A phenylalanine on one of the target's strands, with several binder side chains gathered around it, is the landmark of this site. The target is an SCP domain-containing protein from Rotaria, possibly one domain of a longer chain, and the design is a 90-residue minibinder.

Target: MEHSKSGYGENLYMMSSSVPLTGTHGRDATQSWYDEIKDYNYNKPGFKKGIGHFTQVVWNGSTHLGVGIAFGNHGCNAFVVANYSPPGNYQGQFHENVLQPSH

Starting binder: MKVIIAKTPEEFMKKTGKKITEKELKAARKIAKIPVPFDKKVIAKIAKEYGNLSVEELLRRLEAMIEAKEEYMKKNGKPTVDFRKLLKKQ

Backbone model:
Amino acid sequence: MEHSKSGYGENLYMMSSSVPLTGTHGRDATQSWYDEIKDYNYNKPGFKKGIGHFTQVVWNGSTHLGVGIAFGNHGCNAFVVANYSPPGNYQGQFHENVLQPSH
Amino acid sequence: MKVIIAKTPEEFMKKTGKKITEKELKAARKIAKIPVPFDKKVIAKIAKEYGNLSVEELLRRLEAMIEAKEEYMKKNGKPTVDFRKLLKKQ
């Protein structure tokens, strides 16, 4: 996860296949980002390698989402981008922005 | 058939041995304009339910996710933005 130069938080999901890809894979991308929850420690809030996609997905302060997809390599590569605004993952703000999920 | 997944450009290059062109990422980033807000638990549930989607279908379902985010923000006593006005403006 990175902050874009446009001031957005950004999650990327990239695929490479031996055959041309179809669809947007938005569910798979979102699931892949969210699944990093398994490594997040709510008792020690903060950035760690491997959890930044999850924390951006759930960032309380982020109120807007844009999603795009593009294909490369004759359809065999796919790139899914999610932009979040205001951007998340600022050190010192995880406690109030990455809340434990409710039931 | 083999499908390789990566979440960063560095990981993609390491796993595939292929170079990502900035043209491809720029194209996806252009499409990924920001219109609407979003909710974390609802995203995970909705993503599991909907399968592989076109960009148009993903945007429609993300509108539903954004409505869920508004509900979540209200439950936590925080102001919300009417993202539907932003969608119509775009």

All structures and binding effects here are inferred by computation, not observed. The phenylalanine is target F79, and nearby the binder pairs its backbone with the strand carrying target M14 and S16. Each step makes one or more swaps in the current lead, initially the starting binder, and is compared with it.

## Step 1: K40→Q

Binder K40, in helix 3, has no lasting contact with the target. With glutamine there, predicted binding is about the same, so the lead stays. Q40 doesn't engage the target either.

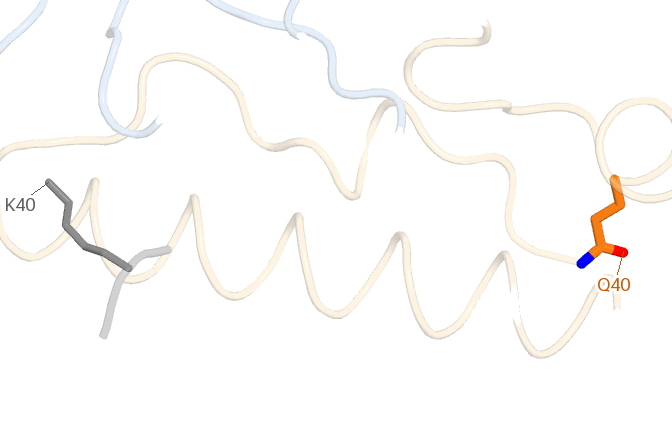
K40→Q, with no target residue near enough to draw; close-ups show old side chains in gray, new ones in orange and target residues in blue. Here and below, any dashes link polar atoms that lie close in one sampled model; the description keeps to bonds found in a majority of the models.

## Step 2: R29→Y, A47→I, L53→D

Binder R29, in helix 2, forms a salt bridge with target E10 and touches V81, while binder A47 and L53 sit off the interface. The calculation has no real preference, and the lead stands. Y29 hydrogen-bonds to target E10 and lies against L12 and V81, perhaps making up for the lost charge pair. The other two positions stay clear.

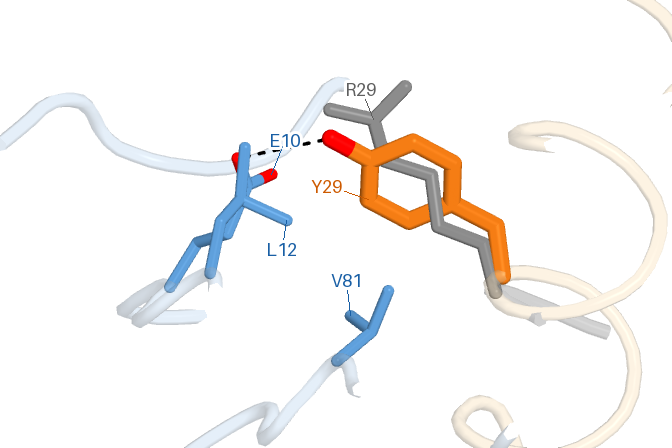
R29→Y with target E10, L12 and V81.

## Step 3: A44→I

Binder A44 is another helix 3 residue away from the target. The swap leaves predicted binding essentially unchanged and is dropped. Isoleucine's extra bulk finds no target surface to cover.

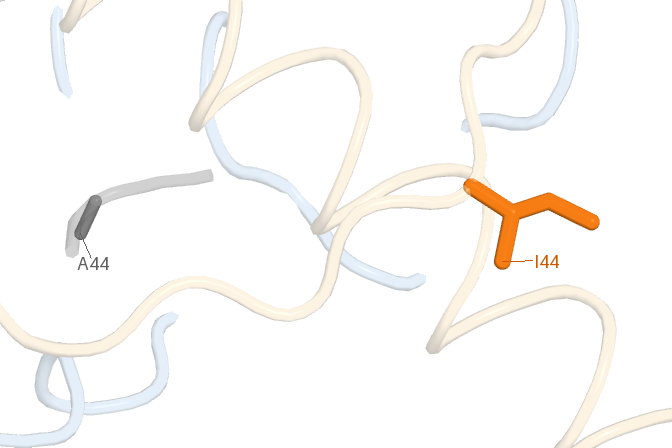
A44→I, with no target residue within drawing range.

## Step 4: M1→L, I20→K, L25→P

Binder M1 touches target V19, while binder I20 rests on target F79 and L25 grazes it. This variant is predicted to bind worse and is discarded. The model cannot place it reliably. A charge beside F79 or a proline in helix 2 could be responsible, but the swaps aren't separated.

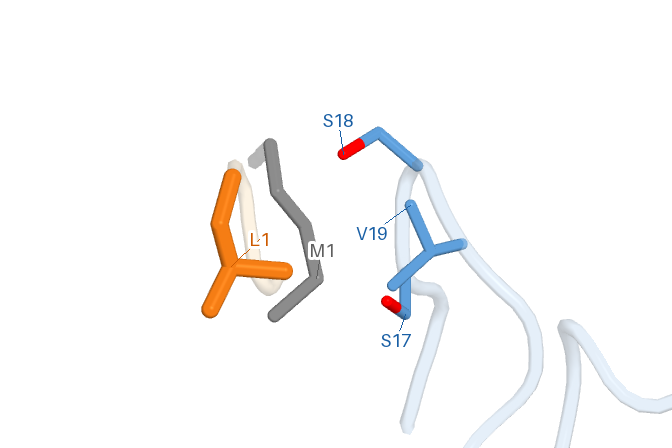
M1→L with target S17, S18 and V19.

## Step 5: A6→L, E24→M, I31→Y

Binder A6, in strand 1, pairs its backbone with target M14. In helix 2, E24 touches target G72 and F79, and I31 covers target G68. The calculation disfavors the trio, so the lead holds. No dependable binding geometry emerges; larger side chains at 6 or 31 may crowd a close fit.

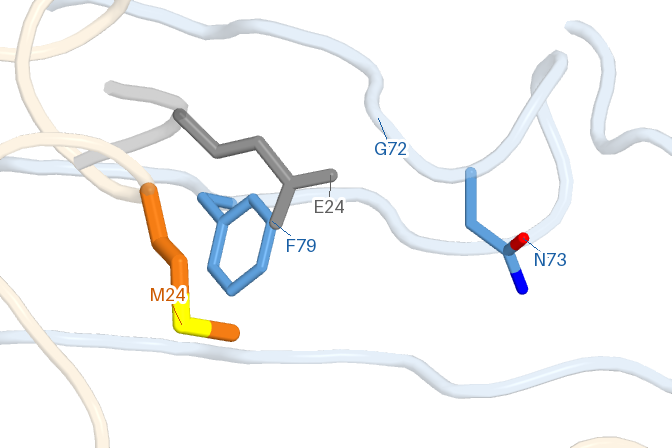
E24→M with target G72, N73 and F79.

## Step 6: E24→H

Here binder E24, against target G72 and F79, changes alone. Histidine is neither favored nor disfavored and isn't kept. The binder shifts, with H24 retaining those contacts and reaching target F71. The negative charge appears dispensable.

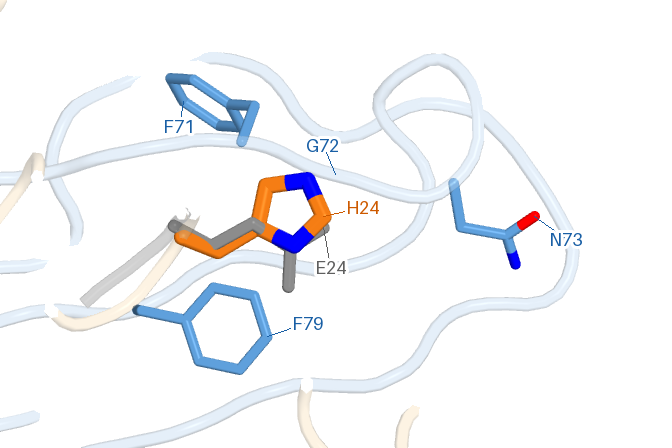
E24→H with target F71, G72, N73 and F79.

## Step 7: A6→L, R29→Y, K41→L

Binder A6 pairs with target M14, binder R29 bridges to target E10, and K41 in helix 3 makes no regular contact. The combination is predicted to bind far worse and is dropped. Again the placement is uncertain. R29→Y was tolerated in step 2, so suspicion falls on A6→L, shared with step 5, although it is never tested alone.

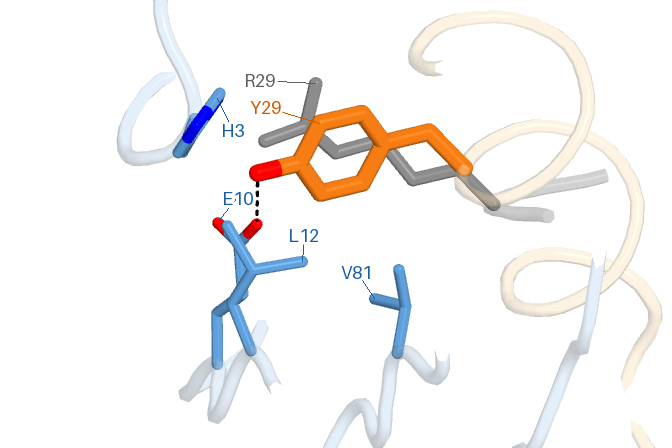
R29→Y with target H3, E10, L12 and V81.

## Step 8: E24→D

This shortens the binder acid lying against target G72 and F79. Predicted binding hardly moves, and neither does the lead. D24 keeps target F79 but loses G72. As the binder resettles, its F38 gains a backbone hydrogen bond to target T63 and its K7 loses one to target H53, possibly an even trade.

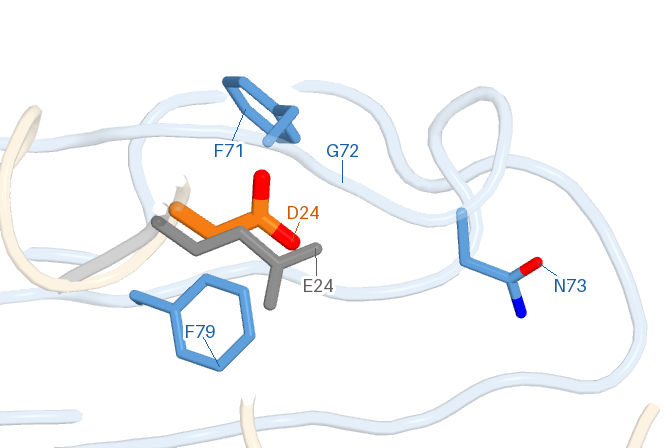
E24→D with target F71, G72, N73 and F79.

## Step 9: K41→D

Binder K41, clear of the target, has its charge reversed. The calculation is indifferent, so lysine stays. D41 also lacks a target partner, which probably explains the tolerance.

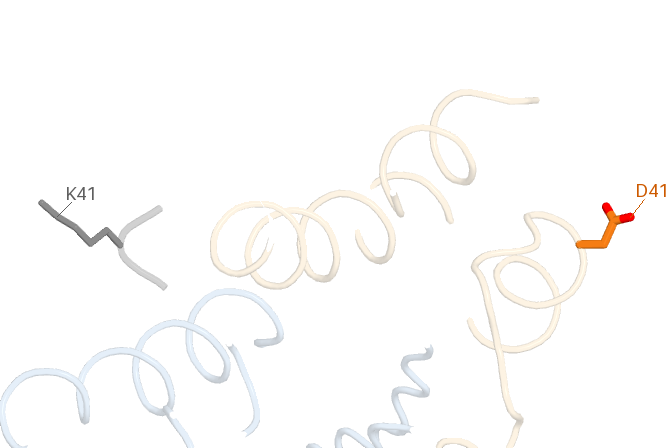
K41→D, with no target residue close enough to show.

## Step 10: L86→D

Binder L86 lies in helix 5, outside the interface. Aspartate is predicted to bind about equally and isn't adopted. It makes no target contact either.

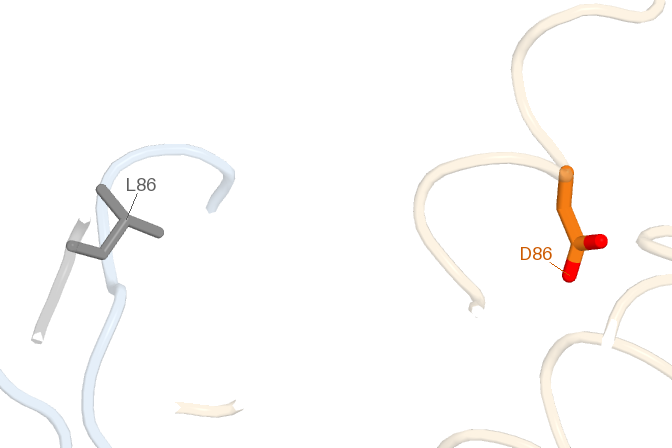
L86→D, with no target residue near enough to appear.

## Step 11: A47→D

Binder A47, in helix 3, doesn't engage the target. This swap draws level with the lead in the calculation and is set aside. D47 stays unengaged, though a shift brings binder F38 into backbone pairing with target T63.

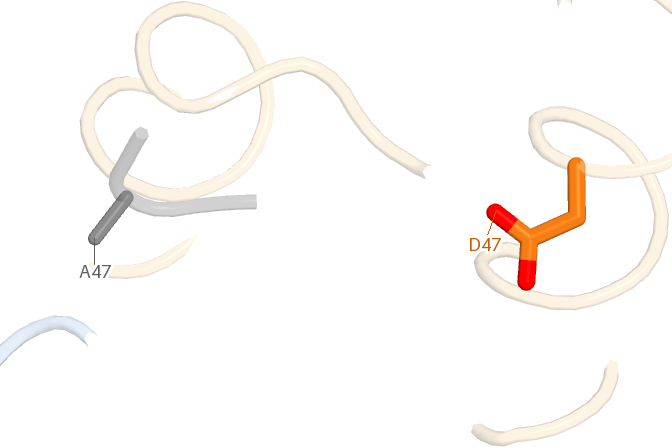
A47→D, with no target residue within drawing range.

## Step 12: Y50→F

Binder Y50, also in helix 3 and off the interface, loses its hydroxyl. No meaningful change in binding is predicted, and the lead remains. Neither ring has a lasting target contact.

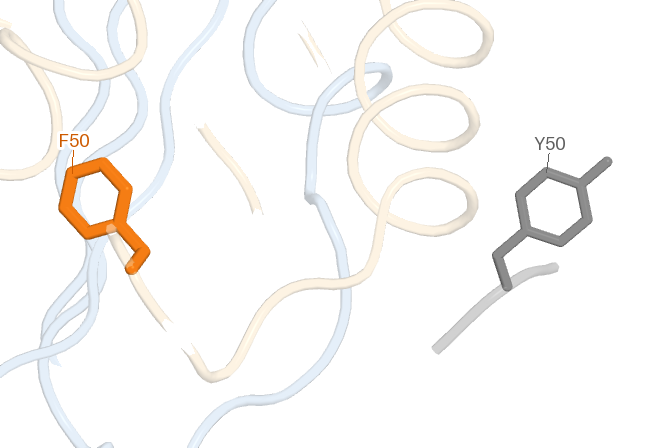
Y50→F, with no target residue close enough to show.

## Step 13: K69→N

Binder K69, in helix 4, only brushes target W59 and S62. Asparagine is predicted to bind better, and this becomes the current lead. N69 hydrogen-bonds to target T30 and Y84 and touches L65. The binder repositions, bringing its L53 and R61 onto target F71, with R61 also bonding to the target G23 backbone. A short, neutral amide probably lets helix 4 settle where a long, charged lysine could not.

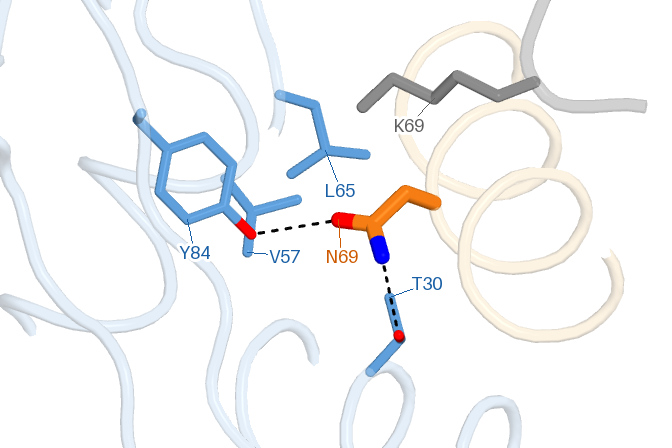
K69→N with target T30, V57, L65 and Y84.

## Step 14: K88→L

Binder K88, near the end of helix 5, has no persistent target partner. The calculation disfavors leucine, so lysine stays. L88 has no partner either. Binder R61 loses its bond to target G23, but the contacts don't clearly explain the result.

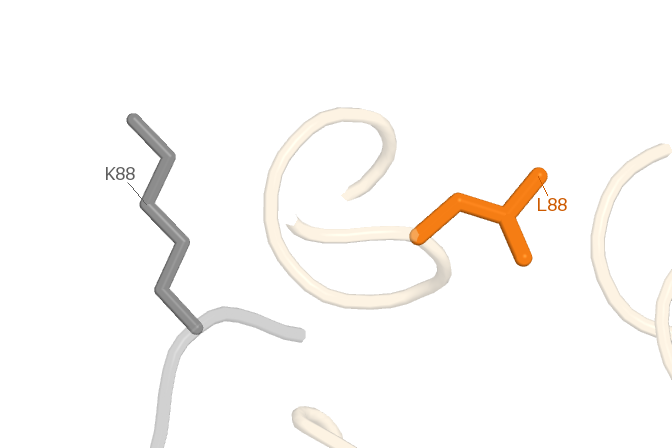
K88→L, with no target residue near enough to draw.

## Step 15: M65→Q

In the current lead, binder M65 in helix 4 nestles against target G26, V67 and V80. With glutamine, the design is predicted to bind worse and is dropped. Q65 touches target L65 instead, and the binder moves, taking its L53 and R61 off target F71. This nonpolar patch likely suits methionine better than a similarly sized amide that needs hydrogen-bond partners.

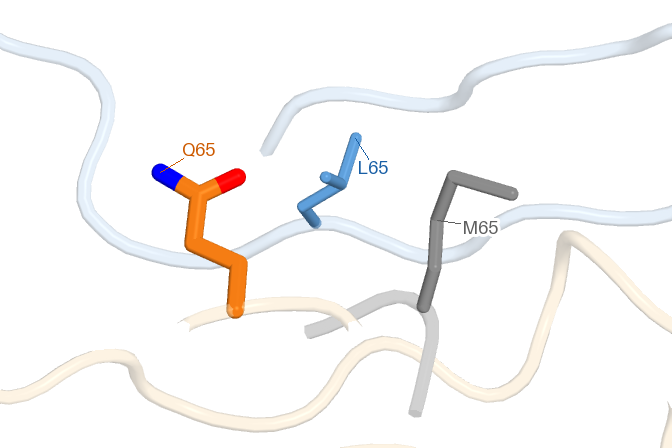
M65→Q with target L65.

## Step 16: R61→N

Binder R61, in helix 4, bonds to the target G23 backbone and lies along T24, I69 and F71. The calculation favors asparagine, which joins K69→N in the current lead. N61 keeps target T24 and I69 and hydrogen-bonds to the H25 backbone instead. A compact amide may fit the start of this target helix more neatly than a flexible arginine.

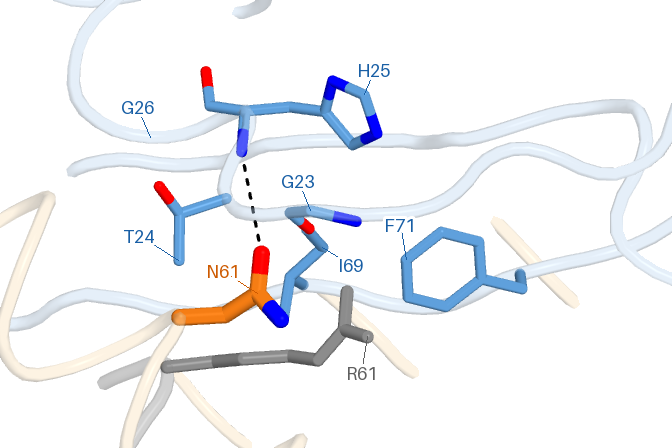
R61→N with target G23, T24, H25, G26, I69 and F71.

## Step 17: K2→T, L58→M, M73→E

Binder K2 bonds through its backbone to target S18. In helix 4, L58 skims target I69, and M73 skims target V57 and Y84. The variant is predicted to bind far worse, leaving the lead intact. T2 preserves the backbone bonds, but M58 and E73 are disengaged, and a shift costs binder N61 its hold on target H25 and I69. An acid near nonpolar target V57 is a plausible but unisolated cause.

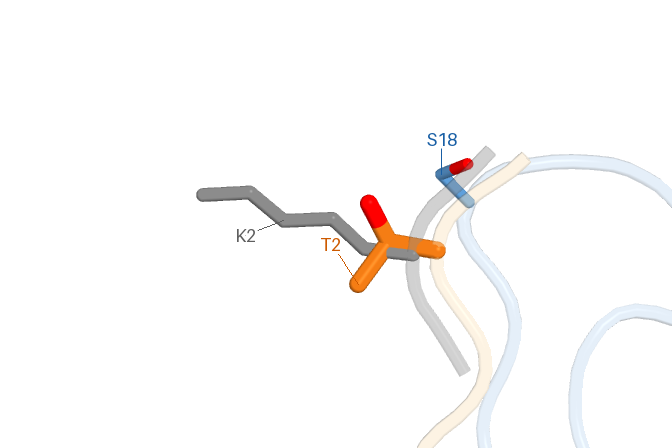
K2→T with target S18.

## Step 18: N52→Q, Y72→F, L87→F

Binder N52, in a loop, and L87, in helix 5, lack regular target contacts. Y72, in helix 4, lies on target T30, Q31 and Y34 and hydrogen-bonds to Q31. Together the swaps are favored by the calculation, and all three enter the current lead.

Q52 reaches target A70 and F71, bonding to the F71 backbone. F72 keeps the ring contacts without the hydrogen bond, and F87 meets target H64. Binder E57 and L58 replace L53 at target F71, binder N76 bonds to target Y42, and binder N69 loses its bond to target T30. Broader coverage may explain the gain, but no single swap can be credited.

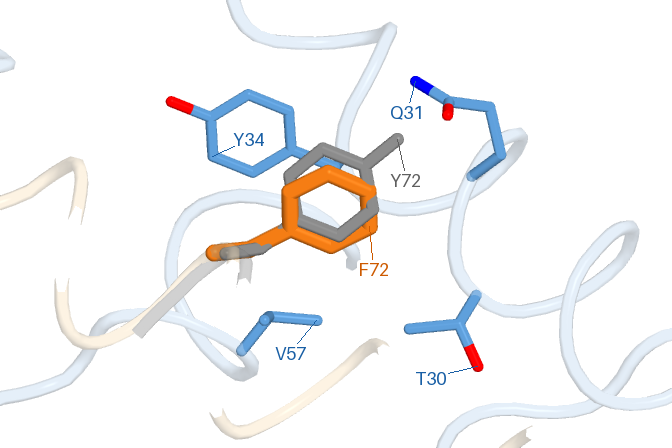
Y72→F with target T30, Q31, Y34 and V57.

## Step 19: A64→V, M73→E, K75→W

All three sit in binder helix 4. A64 grazes target R27, M73 grazes target V57 and Y84, and K75 touches target Y34 while pairing its backbone with target S102. The calculation strongly disfavors this set, and it is dropped.

V64 meets target T24, V67 and I69, and W75 covers target Q31 and Y34, but the binder moves and loses its backbone bonds to target S102 and S18. E73 again has no partner. Its presence here and in step 17 makes it suspect, though the added bulk could also displace the helix.

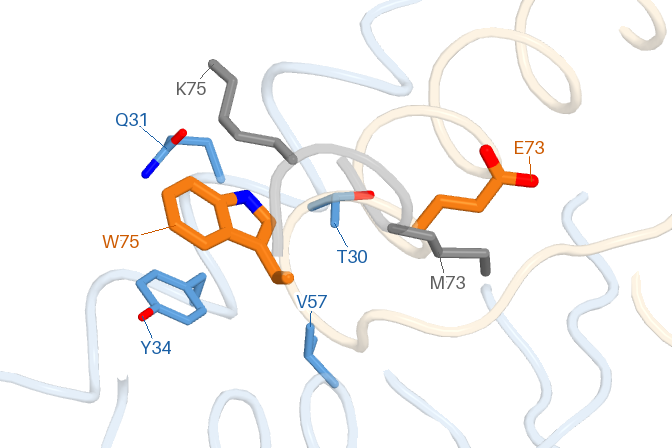
K75→W and M73→E with target T30, Q31, Y34 and V57.

## What this target wants

The best design overall comes from step 18, carrying N52→Q, R61→N, K69→N, Y72→F and L87→F. It is predicted to bind far better than the start, with a confidently modelled interface.

Final binder: MKVIIAKTPEEFMKKTGKKITEKELKAARKIAKIPVPFDKKVIAKIAKEYGQLSVEELLRNLEAMIEANEEFMKKNGKPTVDFRKLFKKQ

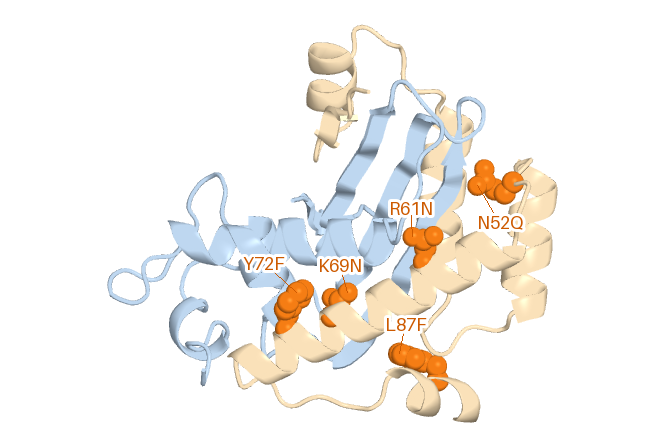
The final complex, with the target in pale blue, the binder in pale orange and side chains that differ from the start as orange spheres.

The predictions favor keeping binder K2, I4 and A6 paired by their backbones with target S18, S16 and M14. Small A28 and A32 fit against the sheet around target F79 and V81, and binder K7 and R29 form salt bridges with target E36 and E10. Position 24 accepts histidine or aspartate, and most swaps off the interface change little, K88→L being an exception.

The clearest preferences lie along binder helix 4: short amides at 61 and 69 to bond with the target H25/G26 backbone and Y84, and nonpolar methionine at 65 against target V67 and V80. Glutamine at 52 and phenylalanines at 72 and 87 are favored as a group, covering target F71, Y34 and H64 respectively.

The calculation argues against glutamine at 65 and the original long, basic side chains at 61 and 69. On weaker evidence from combined swaps, it also discourages leucine at 6, glutamate at 73, and the sets that put lysine at 20 with proline at 25, or extra bulk at 64 and 75.